Scientist: The target is a histidine kinase from an unclassified Pseudoalteromonas, possibly just one domain of it. The site is mostly loops, with aromatic residues such as Phe77 and Trp141 near Arg178, Ala205 and Leu206.

Target sequence: MKKIIFYSTFLGSCLNTVNATDLSTPEHLVTTNVGITSNYLWRGITQTDKKLGVSAGADYNHQSGFYAGTWLSNVDFNDDTDLELDMYSGYSTQIKGADVDFGYIYYGYQGGKDNHFSEAYIKVSFDGLNLGISTLVDSQWEDNFSELTYFEGNYTFELPKNLSFGLHAGFYDLNDARNYRDFGIALSHISGLSLMVTTLDGNQALEDELISISYNRSFDL

Starting nanobody, numbered sequentially rather than by an antibody scheme: QVQLVESGGGLVQPGGSLRLSCAASRSNPFILENGWYRQAPGKERESVASHSISGRTNYADSVKGRFTISRDNAKNTVYLQMNSLKPEDTAVYYCTTFHLLSGKESWGQGTQVTVSS

The two are predicted to dock like this:
Amino acid sequence: MKKIIFYSTFLGSCLNTVNATDLSTPEHLVTTNVGITSNYLWRGITQTDKKLGVSAGADYNHQSGFYAGTWLSNVDFNDDTDLELDMYSGYSTQIKGADVDFGYIYYGYQGGKDNHFSEAYIKVSFDGLNLGISTLVDSQWEDNFSELTYFEGNYTFELPKNLSFGLHAGFYDLNDARNYRDFGIALSHISGLSLMVTTLDGNQALEDELISISYNRSFDL
Amino acid sequence: QVQLVESGGGLVQPGGSLRLSCAASRSNPFILENGWYRQAPGKERESVASHSISGRTNYADSVKGRFTISRDNAKNTVYLQMNSLKPEDTAVYYCTTFHLLSGKESWGQGTQVTVSS
Repeated sequence: MKKIIFYSTFLGSCLNTVNATDLSTPEHLVTTNVGITSNYLWRGITQTDKKLGVSAGADYNHQSGFYAGTWLSNVDFNDDTDLELDMYSGYSTQIKGADVDFGYIYYGYQGGKDNHFSEAYIKVSFDGLNLGISTLVDSQWEDNFSELTYFEGNYTFELPKNLSFGLHAGFYDLNDARNYRDFGIALSHISGLSLMVTTLDGNQALEDELISISYNRSFDL
Repeated sequence: QVQLVESGGGLVQPGGSLRLSCAASRSNPFILENGWYRQAPGKERESVASHSISGRTNYADSVKGRFTISRDNAKNTVYLQMNSLKPEDTAVYYCTTFHLLSGKESWGQGTQVTVSS
């Protein structure tokens, strides 16, 4: 029986991973996804100025647990930046009943030649709980590499009628007064429809209460 | 990375108005805050107004009620509308941006505002 791909309702990019399974998993799996959202939220921050976002992505998963993928979306940072393109790869495995994912993600942006950055991450999932750490590895800003780290916890539990309910908490350690926490709740349906409400605390310039309605579909190739 | 270009300064009589503009020449992700600073001769730079990504505005007490900061996202331009100008408002005005992930401020070259009777 194939495992259901875990969708993170609170990640800035839709990272879909397939945990390594027994003989029922094909050696090579390619999936694609498309999405539309009223508000693209990343770590509690709007990426589209509370406006429509449209996304598409593709993922390769190998039976060994190796994966690689790409994802794109429009963005609006109140400047000339209008497109985000992500590239990621990593390895997913199971250790003592927990799913463990090690990866690297590159965030690319159109509009500024030097706006790219990348992170390394580790994520652990167990019984609806998902914990993650993502840390900055490289950036194109003139101020060079810094140790910016995002900590997150997500909990998802199933409800009747193919619904699920999600809780999110995150902390972005930006090494000074820029630090902030974000919190969210989400209601999702197996069809791909979801509603998310978030709040943010600890950074007065960012503090906001945000809502997102999204529809996402994935397709095996 | 970001280059900021101010315009709209000049000479104006007391009680007059000016609108300063600030256009960014390059994009930079995660701009946290846009701002205006000013520096009069022989004085330190002081904050005049700020506009955060969440929509919050702040003003120095000396300009509150007279100055308004605003943003036109389609033109990637930040404005400072200055009304009821006083000789004490005479300064070089600088546009700024503050970036979330880098923690750096970007500054324009400044535009002169002179209020003289």

Colleague: All structures and effects here come from computation, not experiment. Each trial alters the incumbent, the best nanobody so far. Replaced residues are the binder's, and the partners they touch are the target's.

Scientist: Take F30L with L101I. Phe30 in CDR1 rests against Trp42, Gln47, Phe77 and Phe117; Leu101 in CDR3 against Phe117, Trp141, Leu148 and Tyr172.

Colleague: The pair is predicted to weaken binding sharply, and no reliable pose emerges. A lost ring or altered branching may spoil the fit against those aromatics.

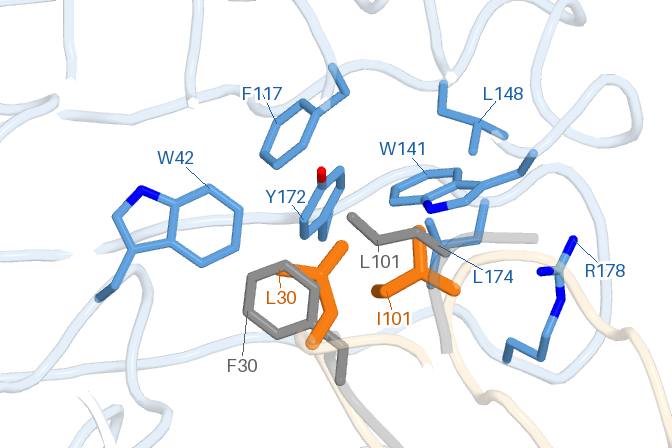
L101I and F30L near target Trp42, Phe117 and Trp141, with old side chains gray, new ones orange and target residues blue. Each close-up shows one of several predicted models, with close polar atoms joined by dashes; the discussion ignores those that don't recur across predictions.

Scientist: What about I31V and S54T? Ile31 grazes Asp79, while Ser54 in CDR2 hydrogen-bonds to Ala205's backbone and touches Leu206.

Colleague: They are predicted to diminish binding, leaving the pose uncertain. Threonine's extra methyl might crowd the target loop.

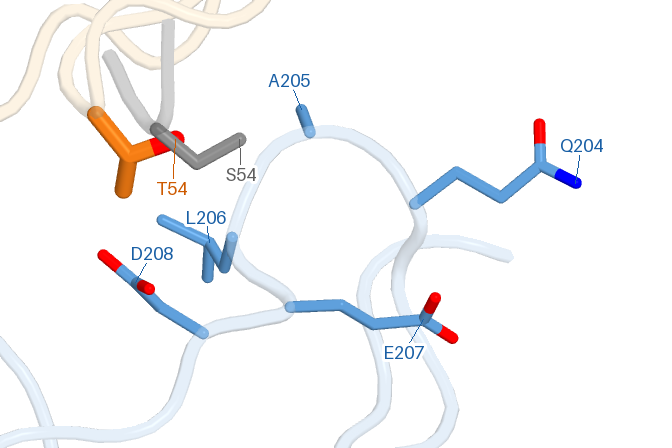
S54T beside target Ala205 and Leu206.

Scientist: And G103Q with K104R, in CDR3? Gly103 brushes Arg178, and Lys104 has no lasting partner.

Colleague: Binding is predicted to weaken greatly, with no dependable pose. Such sparse contacts don't explain it.

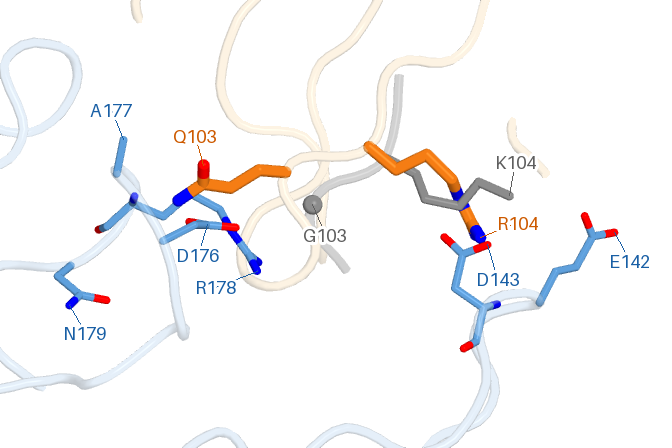
G103Q and K104R, overlaid on the earlier pose, near target Glu142 and Arg178.

Scientist: Consider P29F, I53Y, F98Q and L100F. Pro29 touches Phe77 and Asn115, Ile53 skims Ala205 and Leu206, Phe98 leans on Arg178, and Leu100 meets Leu174 and Leu206.

Colleague: This set is predicted to boost binding and becomes the incumbent. Phe29 reaches Trp42, Phe77, Tyr109 and Phe117. Tyr53 meets Ile45, Phe77 and Leu206 and hydrogen-bonds to Thr46's backbone. Phe100 adds Ile45, Tyr172 and Tyr180, while Gln98 only grazes Arg178. The rings probably cover more nonpolar surface, though no single replacement can take the credit.

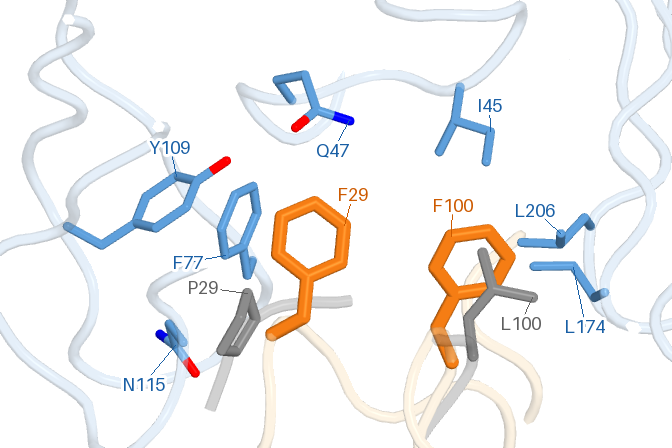
L100F and P29F among target Ile45, Phe77, Tyr109 and Leu174.

Scientist: How about F100W and L101I? Phe100 has that broad patch, and Leu101 contacts Phe117, Trp141 and Leu148.

Colleague: Together they are predicted to diminish binding severely. Trp100 gains Trp42 but loses Leu174 and Tyr180; Ile101 gains Tyr172 but loses Phe117 and Leu148. Shape seems to matter beyond hydrophobicity.

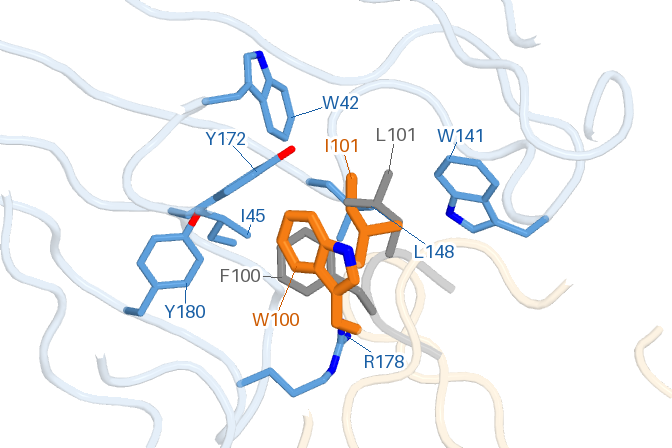
F100W and L101I near target Trp42, Trp141, Leu148 and Tyr180.

Scientist: Suppose F29P and F100L restore the starting residues, replacing the rings that touch Tyr109 and Tyr172, respectively.

Colleague: That is predicted to weaken binding. Both positions shrink back to their original contacts, suggesting that at least one of these rings matters.

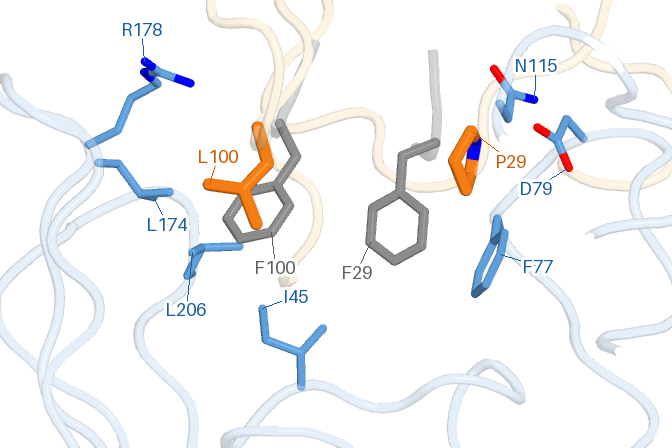
F100L and F29P near target Phe77, Asn115, Leu174 and Leu206.

Scientist: Y53F and F100Y remove one hydroxyl and add another. Tyr53 bonds to Thr46's backbone, and Phe100 lies against Tyr172, Leu174 and Tyr180.

Colleague: The exchange is predicted to diminish binding. Phe53 loses that bond, though it gains a backbone bond to Ala205. Tyr100 hydrogen-bonds to Gln47 but leaves all three of those partners, probably a poor trade.

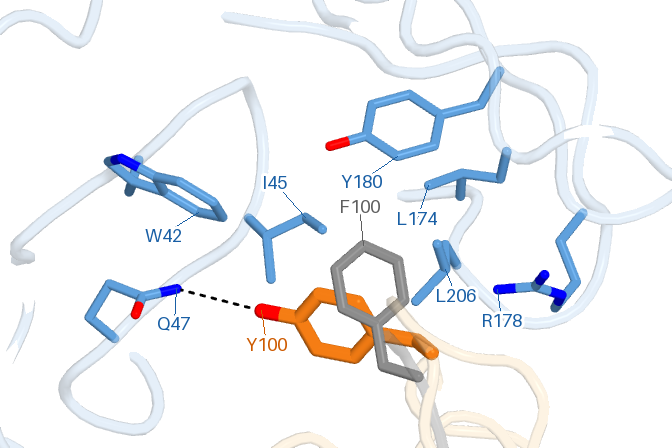
F100Y near target Gln47, Leu174 and Tyr180.

Scientist: What of N28D and L32Y in CDR1? Asn28 hydrogen-bonds to Asp114's backbone, and Leu32 sits against Arg178, Ala205 and Leu206.

Colleague: They are predicted to weaken binding drastically, and no convincing pose remains. Aspartate may be repelled by nearby acids, or tyrosine may be too bulky.

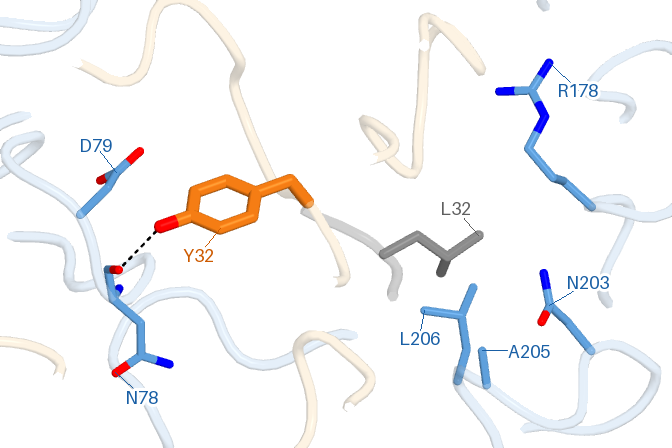
L32Y near target Arg178, Ala205 and Leu206.

Scientist: And F30L with S102K? Phe30 now contacts Ile45, Phe77 and Leu206, and Ser102 touches Trp141.

Colleague: Predicted binding diminishes steeply, without a trustworthy pose. F30L appears in a second setback, but lysine's charge near Arg178 could also be responsible.

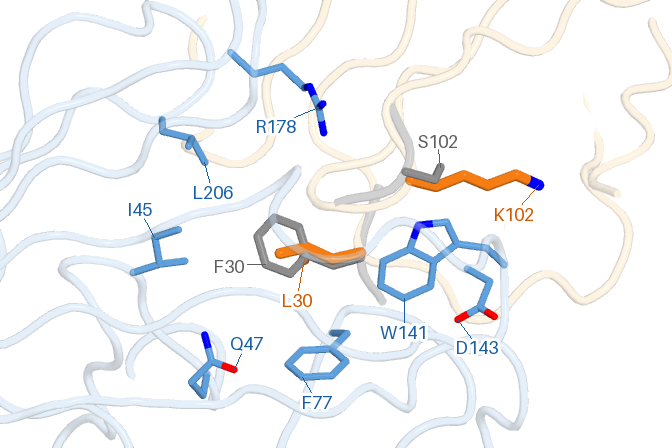
F30L and S102K near target Ile45, Phe77, Trp141 and Arg178.

Scientist: Take S54A and H99L. Ser54 hydrogen-bonds to the backbones of Ala205 and Glu207, while His99 in CDR3 hardly reaches Arg178.

Colleague: These are predicted to strengthen binding, and both enter the incumbent. Ala54 keeps the backbone-to-backbone bond with Ala205 and nestles against Leu206 and Glu207; Leu99 still only brushes Arg178. The binder's Arg56 gains a bond to Leu206's backbone and a salt bridge with Asp208. CDR2 may sit better, and the serine hydroxyl looks dispensable.

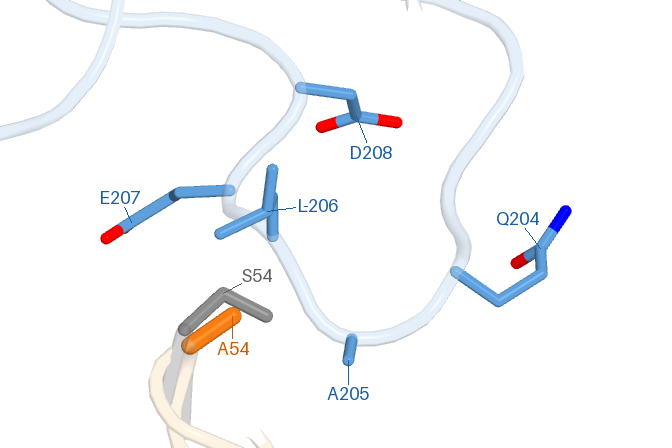
S54A beside target Ala205, Leu206 and Glu207.

Scientist: What happens with R26E, Y53S, A54T and L101S? Arg26 touches Lys113, Tyr53 covers Ile45 and Phe77, Ala54 adjoins Leu206, and Leu101 meets Phe117, Trp141 and Leu148.

Colleague: The combination is predicted to weaken binding greatly, with no credible pose. Removing two large packing side chains is a plausible cause, though the charge reversal or threonine could contribute.

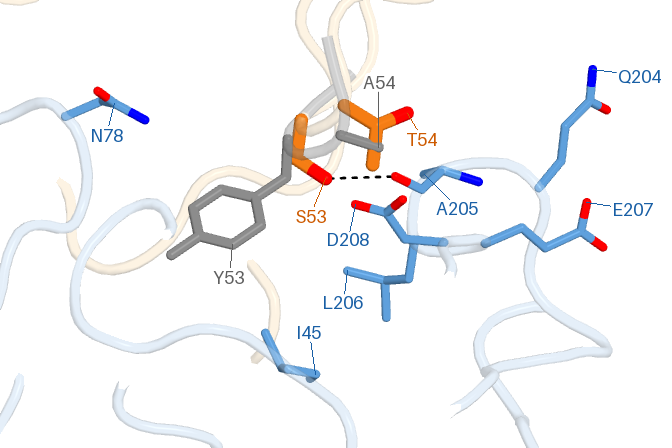
Y53S and A54T near target Ile45, Ala205 and Leu206.

Scientist: And S52T with G103S? Ser52 in CDR2 hydrogen-bonds to Ala205's backbone, and Gly103 skims Arg178.

Colleague: This pair is predicted to diminish binding heavily, and the pose is unresolved. Threonine might crowd Ala205, but the two effects can't be separated.

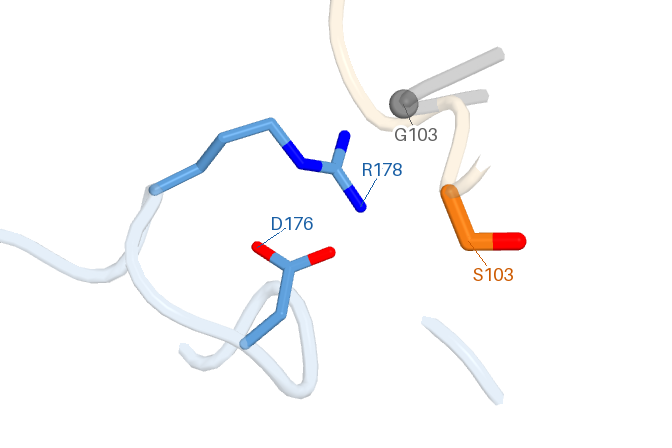
G103S, overlaid on the earlier pose, near target Asp176 and Arg178.

Scientist: How does F100Y fare alongside S102D? Phe100 contacts Ile45, Tyr172, Leu174 and Tyr180, and Ser102 rests on Trp141.

Colleague: Binding is predicted to weaken. Tyr100 hydrogen-bonds to Tyr180 but again loses Tyr172 and Leu174, while Asp102 keeps Trp141. The hydroxyl may pull the ring out of place.

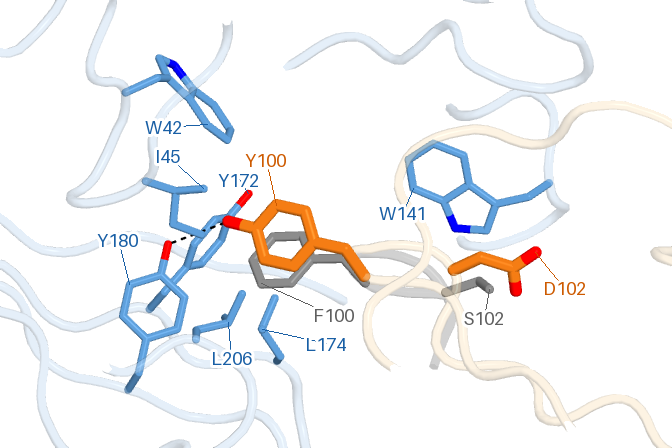
F100Y and S102D near target Trp141, Tyr172, Leu174 and Tyr180.

Scientist: Consider S27W and G103D. Ser27 in CDR1 hydrogen-bonds to Asp79, and Gly103 remains at the edge of Arg178.

Colleague: They are predicted to diminish binding. Trp27 loses the bond and merely grazes Asp79 and Asn115, Asp103 forms no salt bridge, and the binder's Arg56 loses Asp208. The added bulk and charge apparently find little use.

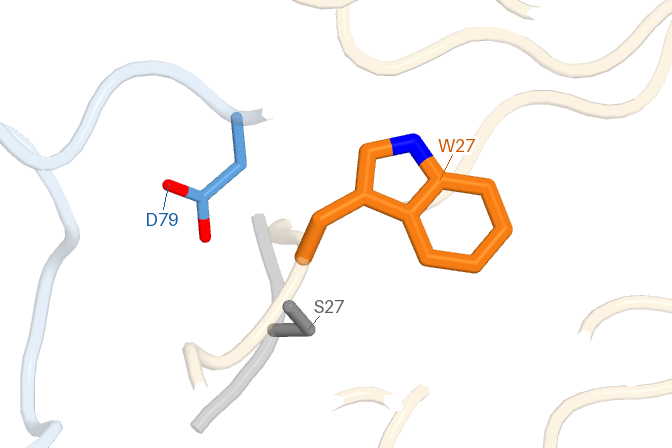
S27W beside target Asp79.

Scientist: What about F29Y and F100I? Phe29 lies among Trp42, Phe77, Tyr109 and Phe117, and Phe100 spans Ile45, Tyr172, Leu174 and Tyr180.

Colleague: The change is predicted to weaken binding dramatically. Both lose all those partners: Tyr29 has only a backbone bond to Asp79, and Ile100 only Leu206 and its backbone bond to Arg178. Losing both clusters probably explains it.

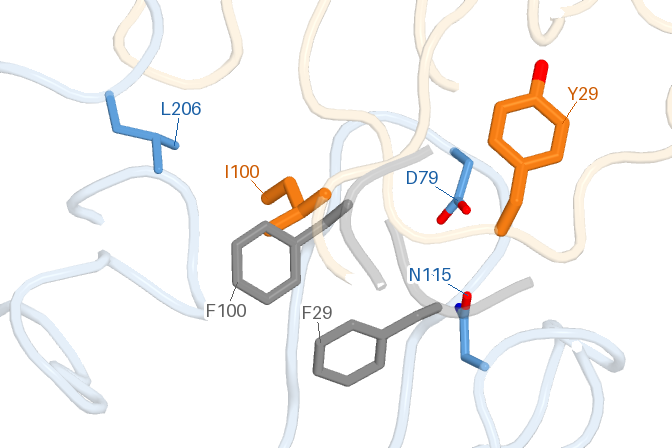
F29Y and F100I near target Asp79, Asn115 and Leu206, with the old binder overlaid on the new pose.

Scientist: And N28S with F30A? Asn28 now touches Asn115 and Trp141, and Phe30 meets Ile45, Phe77 and Leu206.

Colleague: Those are predicted to diminish binding. Ser28 makes only glancing contacts, and Ala30 retains just Phe77, probably leaving nonpolar surface uncovered.

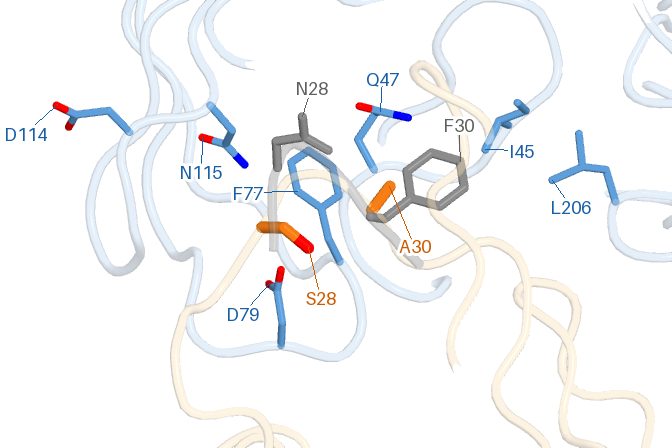
N28S and F30A near target Ile45, Phe77, Asn115 and Leu206.

Scientist: Take L32I and S102D. Leu32 contacts Arg178, Ala205 and Leu206, and Ser102 contacts Trp141.

Colleague: Again, binding is predicted to weaken. Ile32 loses Arg178, while Asp102 keeps Trp141 without gaining a partner. Either the altered shape or the unpaired charge could be costly.

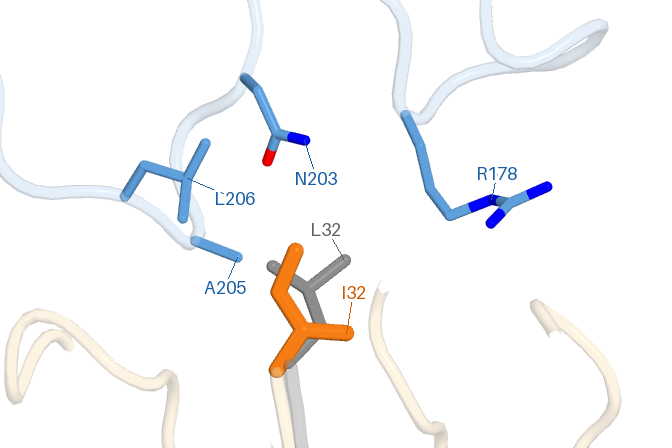
L32I near target Arg178, Ala205 and Leu206.

Scientist: What of N28V and G103S? Asn28 lies against Asn115 and Trp141, and Gly103 scarcely meets Arg178.

Colleague: The pair is predicted to boost binding and is carried forward. Ser103 hydrogen-bonds to Glu142 through both backbone and side chain. Val28 makes only light contacts, but the binder's Phe29 and Leu99 now reach Trp141. The new bonds and packing plausibly outweigh a few lost contacts. G103S also accompanied S52T, so that setback may stem from the threonine, or serine may need Val28.

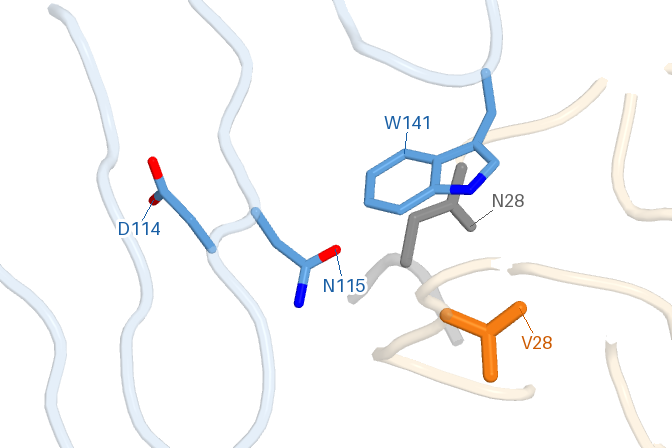
N28V near target Asp114, Asn115 and Trp141.

Scientist: Which design is best overall?

Colleague: This incumbent, with N28V, P29F, I53Y, S54A, F98Q, H99L, L100F and G103S. Together they are predicted to strengthen binding greatly over the start, with a confidently modelled interface.

Its sequence: QVQLVESGGGLVQPGGSLRLSCAASRSVFFILENGWYRQAPGKERESVASHSYAGRTNYADSVKGRFTISRDNAKNTVYLQMNSLKPEDTAVYYCTTQLFLSSKESWGQGTQVTVSS

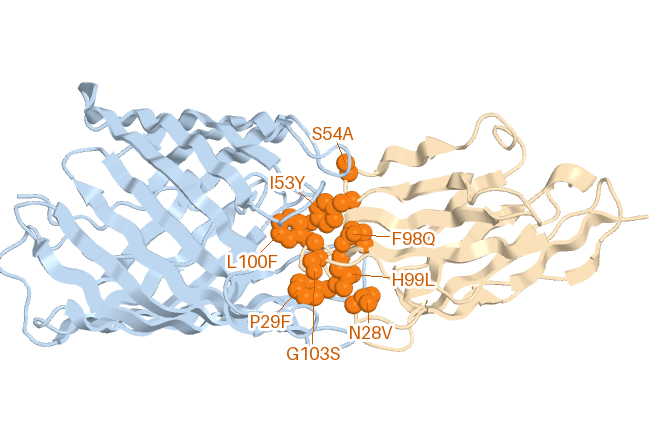
The final complex, with the target pale blue, the binder pale orange and side chains that differ from the start as orange spheres.

Scientist: So what does this target want?

Colleague: The predictions favor a well-fitted nonpolar core. In the binder, that means phenylalanine at 29 and 30 against the target's Phe77 and its neighbors, phenylalanine at 100 against Tyr172, Leu174 and Tyr180, and leucine at 32 and 101. Tyrosine at 53 combines packing with a bond to the target's Thr46. Small residues suit 52 and 54 beside the target's Ala205, and serine at 103 can bond to its Glu142.

They disfavor designs that remove those rings, add hydroxyls at 29 or 100, enlarge 100 to tryptophan, put beta-branched residues at 32, 52, 54 or 101, or add charge at 102 or 103. Since replacements always come in groups, each preference is an inference.